Engineering an antibody Fv against a DUF2007 domain-containing protein

A histidine sits in a loop just past the end of a helix in the target, a DUF2007 domain-containing protein from Candidatus Roizmanbacteria. The helix offers a binder both glutamates and hydrophobic side chains. Every structure and every effect on binding described here comes from computation, with none measured by experiment.

Target sequence: MLKKIKREFRKQLKLVKKFSDRIEAELAKEILEAYHINAYMFRNYFGQVTAIFVNPYDYARATQVLNLTR

Starting Fv: VH: QVQLVQSGAEVKKPGASVKVSCKASGYGSTVYILHWVRQAPGQGLEWMGRIIYEIGLTKYAPRLQDRVTMTRDTSTSTVYMELSSLRSEDTAVYYCARLRFSSDTSYWGQGTTVTVSS VL: DVVMTQSPLSLPVTLGQPASISCKSSQSVLHSNGNNYLHWFQQRPGQSPRRLIYKASNRDSGVPDRFSGSGSGTDFTLKISRVEAEDVGVYYCMQNLHLPATFGQGTRLEIK

This is the structural model for those sequences.
């Protein structure tokens, strides 16, 4: 039940960025949340990649906000 | 566990400036968003602004924005709040706080008393 | 600025009894992202503030489960199911959807 619910939820989201460092992904999530953008972290099976997803309507804003961290 | 340690109490005259420091210590002192909140004697809490530590990006309460500056020093994990053109109404305890809204953790500094008197 | 109005301002409670604090905002703090940007803080006598609840209903780590938050839009409630002596202090709601972030005027909880 929970695995199916999580998979269906992720399908409604858009990938913003992938990270090999979980701490960098957590910082990105924290910054997006500071701009009132819901950000969701998903890790692959082996935990080597952490991806940040957002609602599609937030994609452009999320990309712009994350460019501020360059 | 993270700790926020603030600089000591200050006594200032009207028209002067004050600069309060807030140092993050403990494991994982990486980039966080720090807020500044003040409390006048016997009064409630007033939000002053916040700084996104990693990039130094700030937002200030509009009624303070001409007098407040928040900066950070990435080499020492320290944030500063400077308030200029001090008035007696600025007498308060000044707090720094790490308030995460993506997480169930938050931390507050011990507070810094600033007294503005003639 | 968004005005946060708390009631009551003074709340005497008998130990072991429930307590309820209302917070009303002059503008909605519900964002189109589905979150209510309404948070609750406790300040015990002589101490720094401490966050209890974030985004209306989420407890911070280490906050006892007798504390709960509810509400949406403009009307919010903090409940303490069974008041303990350590709960004495001033409680503040805060919104951070609209700039500047603003606090309510505080509710002083006392044991009668």
């Amino acid at each position: 039940m929970l695995k199916k619910i999580k998979r269906e939820f992720r399908k409604q989201l858009k990938l913003v960025k992938k990270f090999s460092d979980r701490i960098e992904a957590e910082l990105a999530k924290e910054i997006l949340e500071a701009y009132h953008i819901n950000a969701y972290m998903f890790r692959n099976y082996f935990g080597q990649v952490t991806a940040i997803f957002v609602n599609p309507y937030d994609y452009a804003r999320a990309t712009q906000v994350l460019n501020l961290t360059r | 566990q993270v700790q926020l340690v603030q600089s000591g109490a200050e006594v200032k005259k009207p028209g002067a400036s004050v600069k309060v420091s807030c140092k993050a210590s403990g494991y994982g002192s990486t980039v966080y968003i720090l807020h500044w909140v003040r409390q006048a004697p016997g009064q409630g809490l007033e939000w002053m602004g916040r700084i996104i530590y990693e990039i130094g990006l700030t937002k200030y309460a509009p009624r303070l924005q001409d007098r407040v500056t928040m900066t950070r020093d990435t080499s020492t994990s320290t944030v500063y709040m400077e308030l200029s053109s001090l008035r007696s109404e600025d007498t308060a305890v000044y707090y720094c706080a790490r308030l995460r809204f993506s997480s169930d953790t938050s931390y507050w500094g011990q507070g810094t008393t600033v007294t503005v008197s003639s | 600025d968004v005005v946060m109005t708390q009631s009551p301002l003074s709340l005497p409670v008998t130990l072991g009894q429930p307590a309820s604090i209302s917070c009303k905002s002059s503008q909605s703090v519900l964002h189109s992202n589905g979150n209510n940007y309404l948070h609750w803080f406790q300040q015990r006598p002589g101490q720094s503030p401490r966050r209890l609840i974030y985004k209306a209903s989420n407890r911070d780590s280490g906050v006892p489960d007798r504390f709960s938050g509810s509400g949406s839009g403009t009307d919010f409630t903090l409940k303490i199911s069974r008041v303990e002596a350590e709960d004495v202090g001033v409680y503040y709601c805060m919104q951070n959807l609209h700039l500047p972030a603003t606090f309510g005027q505080g509710t002083r909880l006392e044991i009668k």

HC and LC mark residues of the antibody's heavy and light chains, and residues without a prefix belong to the target. Numbering is sequential along each chain.

In the starting model, the light chain surrounds the histidine, His36, and also reaches Asn38 and Glu33. The heavy chain covers the helix from Leu27 to Tyr35 and extends to Leu68 and Thr69. Each mutant is made from the baseline, the best design so far, and compared with it.

Mutant 1. LC Tyr37Thr, in CDR-L1, ranks lower than the baseline. The tyrosine ring lies against His36, and a short, branched threonine probably cannot cover the same surface. The mutant has no reliably modelled pose, so its contacts are unknown. Tyrosine stays.

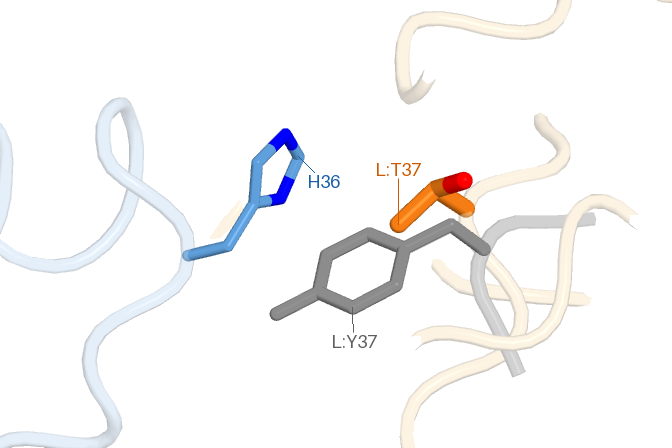
LC Tyr37Thr beside His36, with the old side chain in gray, the new one in orange and the target in blue. Dashes in these pictures mark polar contacts in a single prediction; only those that persist from model to model count as bonds in the text.

Mutant 2. HC Ile52Ser, in CDR-H2, is predicted to be very harmful and is dropped. Isoleucine rests on a hydrophobic patch formed by Ile31 and Tyr35. The serine complex cannot be placed with confidence, but so small and polar a side chain would plausibly leave that patch uncovered.

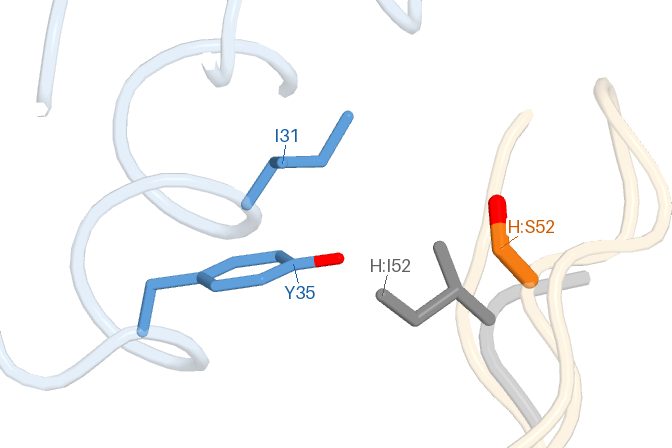
HC Ile52Ser with target residues Ile31 and Tyr35.

Mutant 3. With LC Asn35Asp, in CDR-L1, predicted binding is much weaker, so asparagine remains. Its amide forms a hydrogen bond with Asn38. Aspartate has nearly the same shape, but it cannot donate a side-chain hydrogen bond and brings negative charge toward an acidic helix. Either could matter, although the mutant's pose is too uncertain to tell.

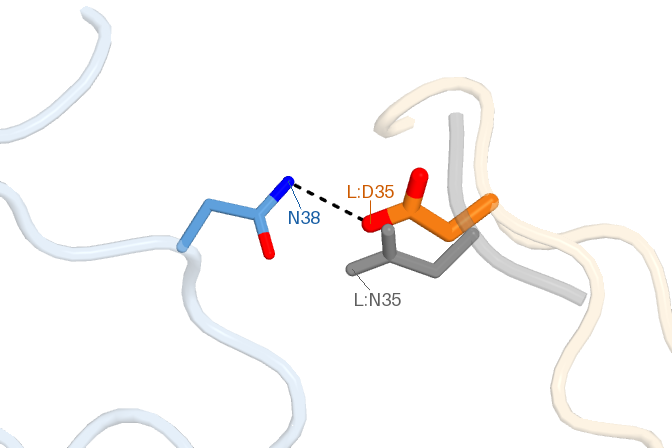
LC Asn35Asp with target residue Asn38.

Mutant 4. LC Asn33Ser, in the same loop, ranks far lower and is discarded. The asparagine hydrogen-bonds to the backbone of His36 and lies against Asn38, with which it also shares a backbone hydrogen bond. No dependable pose emerges for serine, which may be too short to hold this network together.

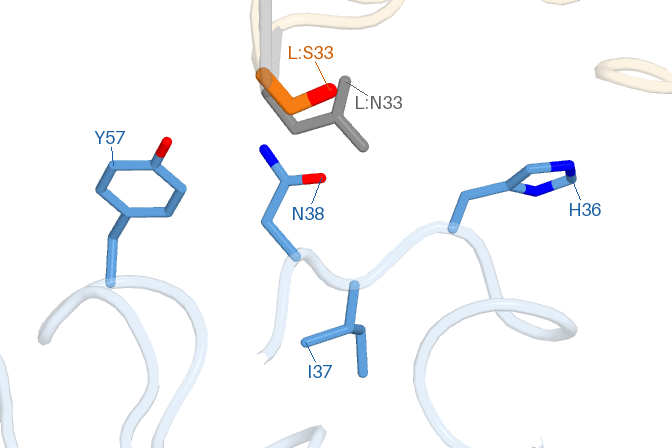
LC Asn33Ser with target residues His36, Ile37, Asn38 and Tyr57.

Mutant 5. LC Tyr37His makes predicted binding much weaker, and the starting design remains the baseline. Histidine offers His36 a smaller, more polar ring than tyrosine does. Its placement is uncertain, but the result suggests that aromatic character alone is insufficient here.

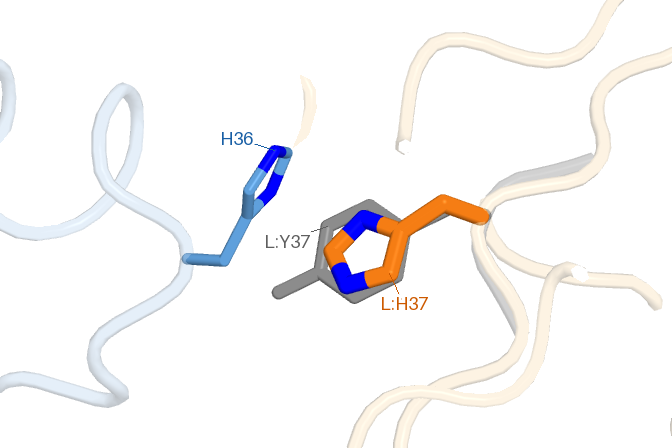
LC Tyr37His with target residue His36.

Mutant 6. HC Ile52Arg ranks higher and becomes the baseline. Arginine keeps the contact with Ile31, gives up Tyr35 and adds a hydrogen bond to the backbone of Val65. Its hydrocarbon stem apparently takes over part of isoleucine's packing while its guanidinium tip reaches a polar partner. Elsewhere, HC Ile33 now meets Ala34, and HC Ser102 meets Lys29.

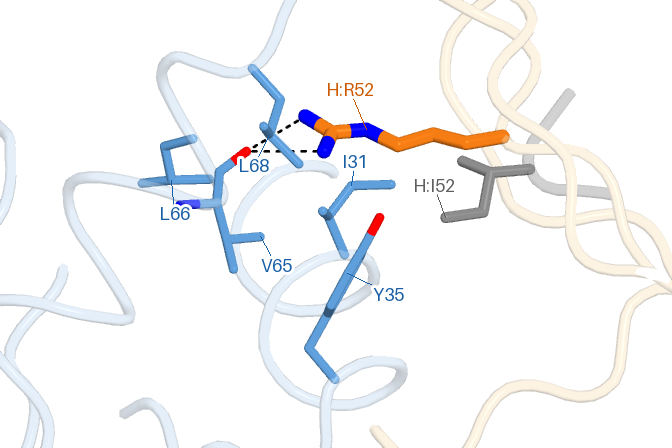
HC Ile52Arg with target residues Ile31, Tyr35, Val65, Leu66 and Leu68.

Mutant 7. LC Lys55Arg, in CDR-L2, is predicted to be harmful, and lysine is retained. Lysine forms a salt bridge with Glu33, whereas arginine only grazes Glu33 and Asn38. Since the charge is conserved, the bridge seems to depend on geometry. HC Arg72 also comes close to the target's Arg70, a possible source of repulsion.

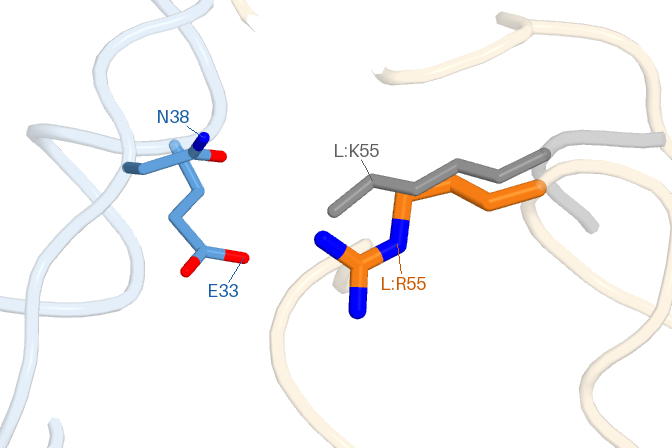
LC Lys55Arg with target residues Glu33 and Asn38.

Mutant 8. For HC Ile55Thr, in CDR-H2, predicted binding is weaker. Isoleucine sits against Leu68, while the smaller, more polar threonine makes only glancing contact with Leu68 and Arg70. HC Leu57 gains packing against both, but apparently too little to compensate. Isoleucine stays.

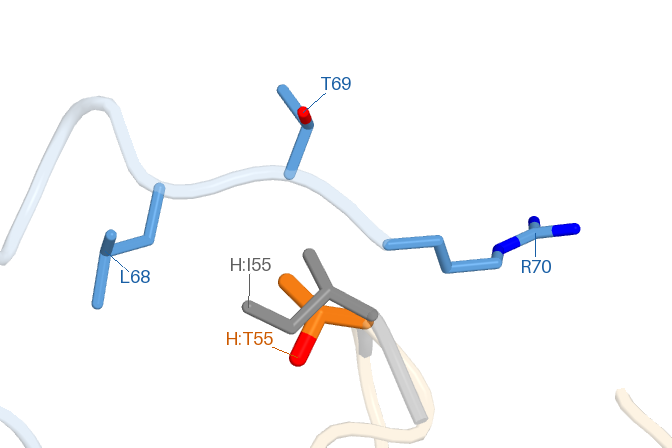
HC Ile55Thr with target residues Leu68, Thr69 and Arg70.

Mutant 9. HC Tyr32Ser, in CDR-H1, is predicted to be helpful and joins HC Arg52 in the baseline. The bulky tyrosine only brushes Glu30 and Ile31, whereas serine settles against Leu27. HC Thr30 also replaces HC Val31 as a partner of Leu27, suggesting that the smaller side chain lets the loop reseat on the helix. HC Arg72 again approaches Arg70, so that pairing need not lower a design's rank.

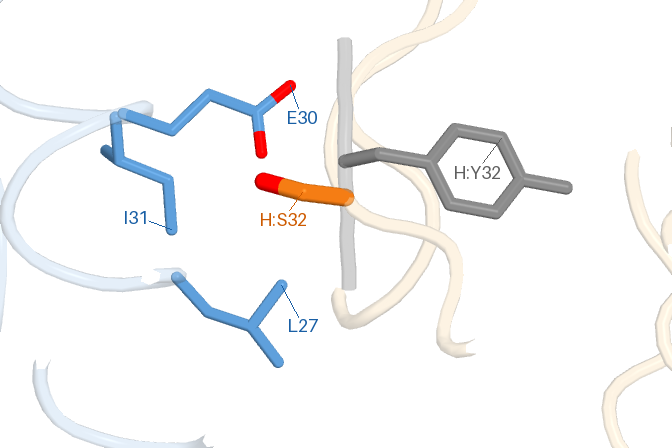
HC Tyr32Ser with target residues Leu27, Glu30 and Ile31.

Mutant 10. HC Phe101Leu, in CDR-H3, gives stronger predicted binding and is carried forward. Both side chains scarcely reach Glu33. The neighbouring HC Ser102 gains packing against Glu30 and loses a backbone hydrogen bond with Lys29. These contacts do not clearly explain the improvement.

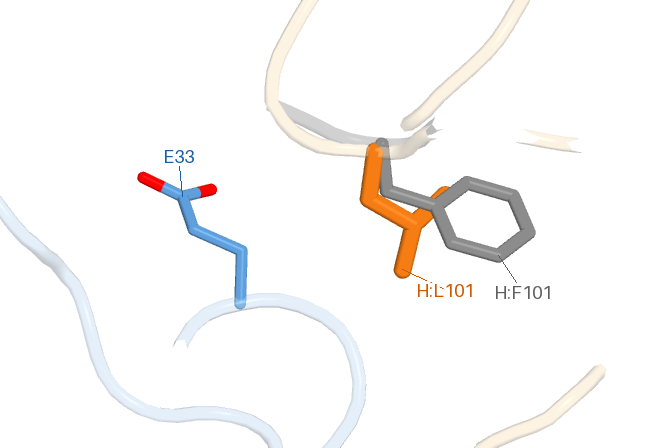
HC Phe101Leu with target residue Glu33.

Mutant 11. HC Leu101Trp ranks lower, so leucine is kept. The large indole presses against Glu33, which leucine only skims, but HC Ser102 loses its contact with Glu30. Extra bulk at this position may come at the expense of the neighbour's fit.

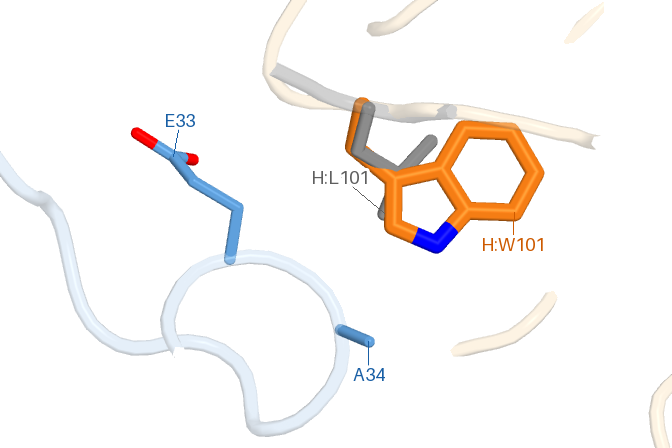
HC Leu101Trp with target residues Glu33 and Ala34.

Mutant 12. HC Arg52Lys is predicted to be very harmful, and arginine remains. Lysine still lies against Ile31 and also touches Thr69, but the hydrogen bond to the Val65 backbone disappears. Arginine's advantage therefore probably comes from the reach and bonding geometry of its guanidinium group, which positive charge alone does not reproduce.

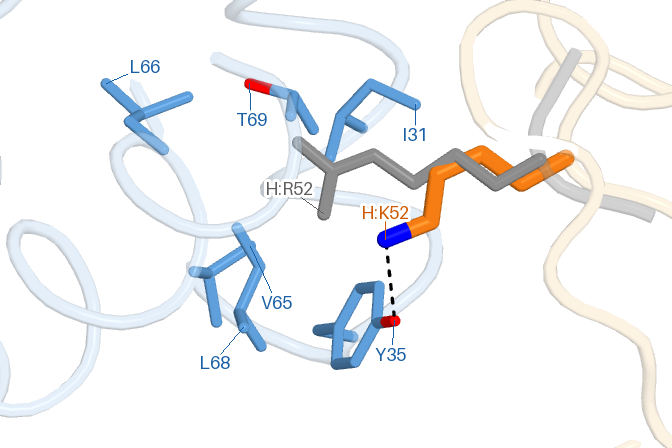
HC Arg52Lys with target residues Ile31, Tyr35, Val65, Leu66, Leu68 and Thr69.

Mutant 13. LC Tyr37Leu ranks far lower and is set aside. Leucine, like tyrosine, contacts His36, yet LC Leu97 loses its hold on that histidine and HC Ser102 parts from Glu30. The tyrosine may help to position the surrounding loops as well as supplying a contact of its own.

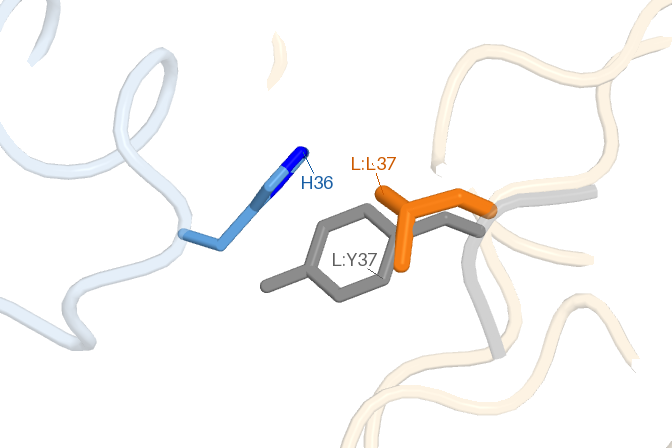
LC Tyr37Leu with target residue His36.

Mutant 14. With LC Tyr37Val, predicted binding is much weaker, and tyrosine again stays. Valine also touches His36, but the backbone hydrogen bond between LC Asn96 and His36 is lost, as is the packing of HC Ser102 against Glu30. HC Arg100 gains a salt bridge with Glu30 and HC Leu101 gains contact with Glu33, without rescuing the mutant. A smaller side chain again seems to disturb the pocket around the histidine.

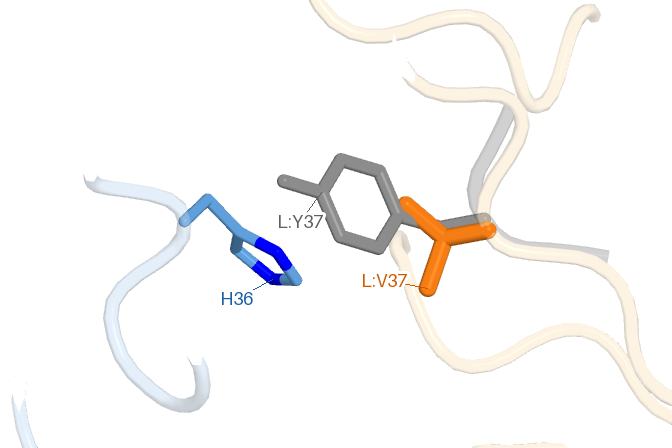
LC Tyr37Val with target residue His36.

Mutant 15. HC Leu101Lys ranks far lower, leaving the baseline unchanged. Where leucine hardly engages the target, lysine lies against Ala34 and His36 and hydrogen-bonds to His36 and the Ala34 backbone. HC Ser32 gains contact with Leu27 and HC Arg100 forms a salt bridge with Glu30, but HC Ser102 loses its packing against Lys29 and Glu30. That loss, perhaps with the cost of burying a charge beside the histidine, may outweigh the new bonds.

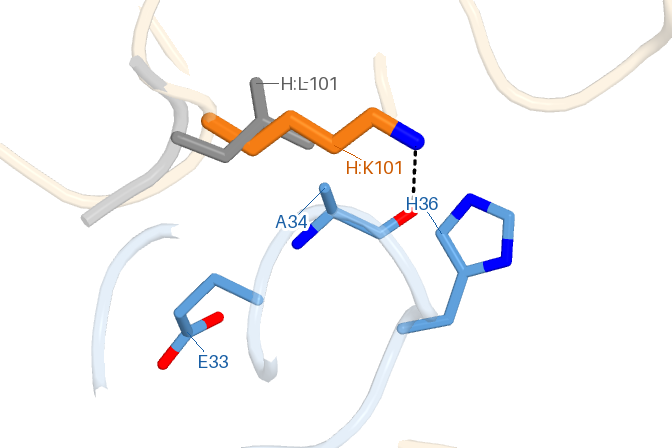
HC Leu101Lys with target residues Glu33, Ala34 and His36.

The best design overall is mutant 10, which combines HC Ile52Arg, HC Tyr32Ser and HC Phe101Leu with the original light chain. It ranks far higher than the start, and its interface is modelled with confidence.

Final Fv: VH: QVQLVQSGAEVKKPGASVKVSCKASGYGSTVSILHWVRQAPGQGLEWMGRIRYEIGLTKYAPRLQDRVTMTRDTSTSTVYMELSSLRSEDTAVYYCARLRLSSDTSYWGQGTTVTVSS VL: DVVMTQSPLSLPVTLGQPASISCKSSQSVLHSNGNNYLHWFQQRPGQSPRRLIYKASNRDSGVPDRFSGSGSGTDFTLKISRVEAEDVGVYYCMQNLHLPATFGQGTRLEIK

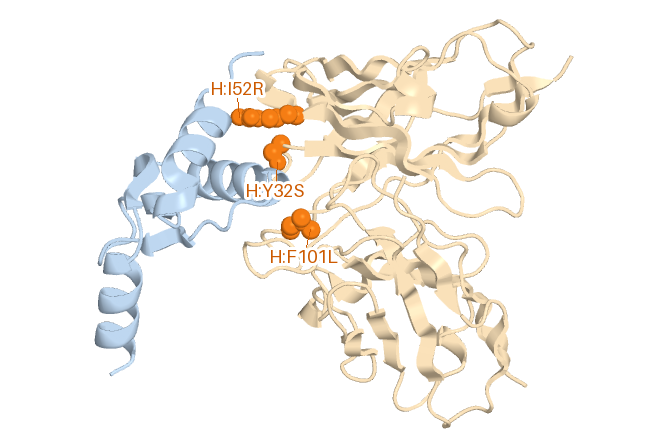
The final complex, with the target in pale blue, the binder in pale orange and the side chains from HC Tyr32Ser, HC Ile52Arg and HC Phe101Leu as orange spheres.

Some contacts vary between models of the same design. In the final one, HC Ser32 hydrogen-bonds to Glu30 and touches Ile31, leaving Leu27 to HC Thr30. HC Arg98 forms a salt bridge with Glu30, and HC Arg50 bonds to the Ala34 backbone, although no mutant tests either arginine.

On the light chain, the predictions favor a closely fitted setting for the target's histidine loop: LC Tyr37 against His36, the neutral amides of LC Asn33 and LC Asn35 along the His36 backbone and Asn38, and LC Lys55 paired with Glu33. On the heavy chain, they favor arginine at position 52 to span Ile31 and the Val65 backbone, hydrophobic isoleucine at 55 against Leu68, a small serine at 32 and a moderately sized, uncharged leucine at 101. They disfavor smaller replacements for LC Tyr37, serine at LC 33 or HC 52, aspartate at LC 35, threonine at HC 55, and large rings or lysine at HC 101. They also argue against exchanging lysine and arginine at HC 52 or LC 55, where side-chain shape appears to matter even when charge is preserved.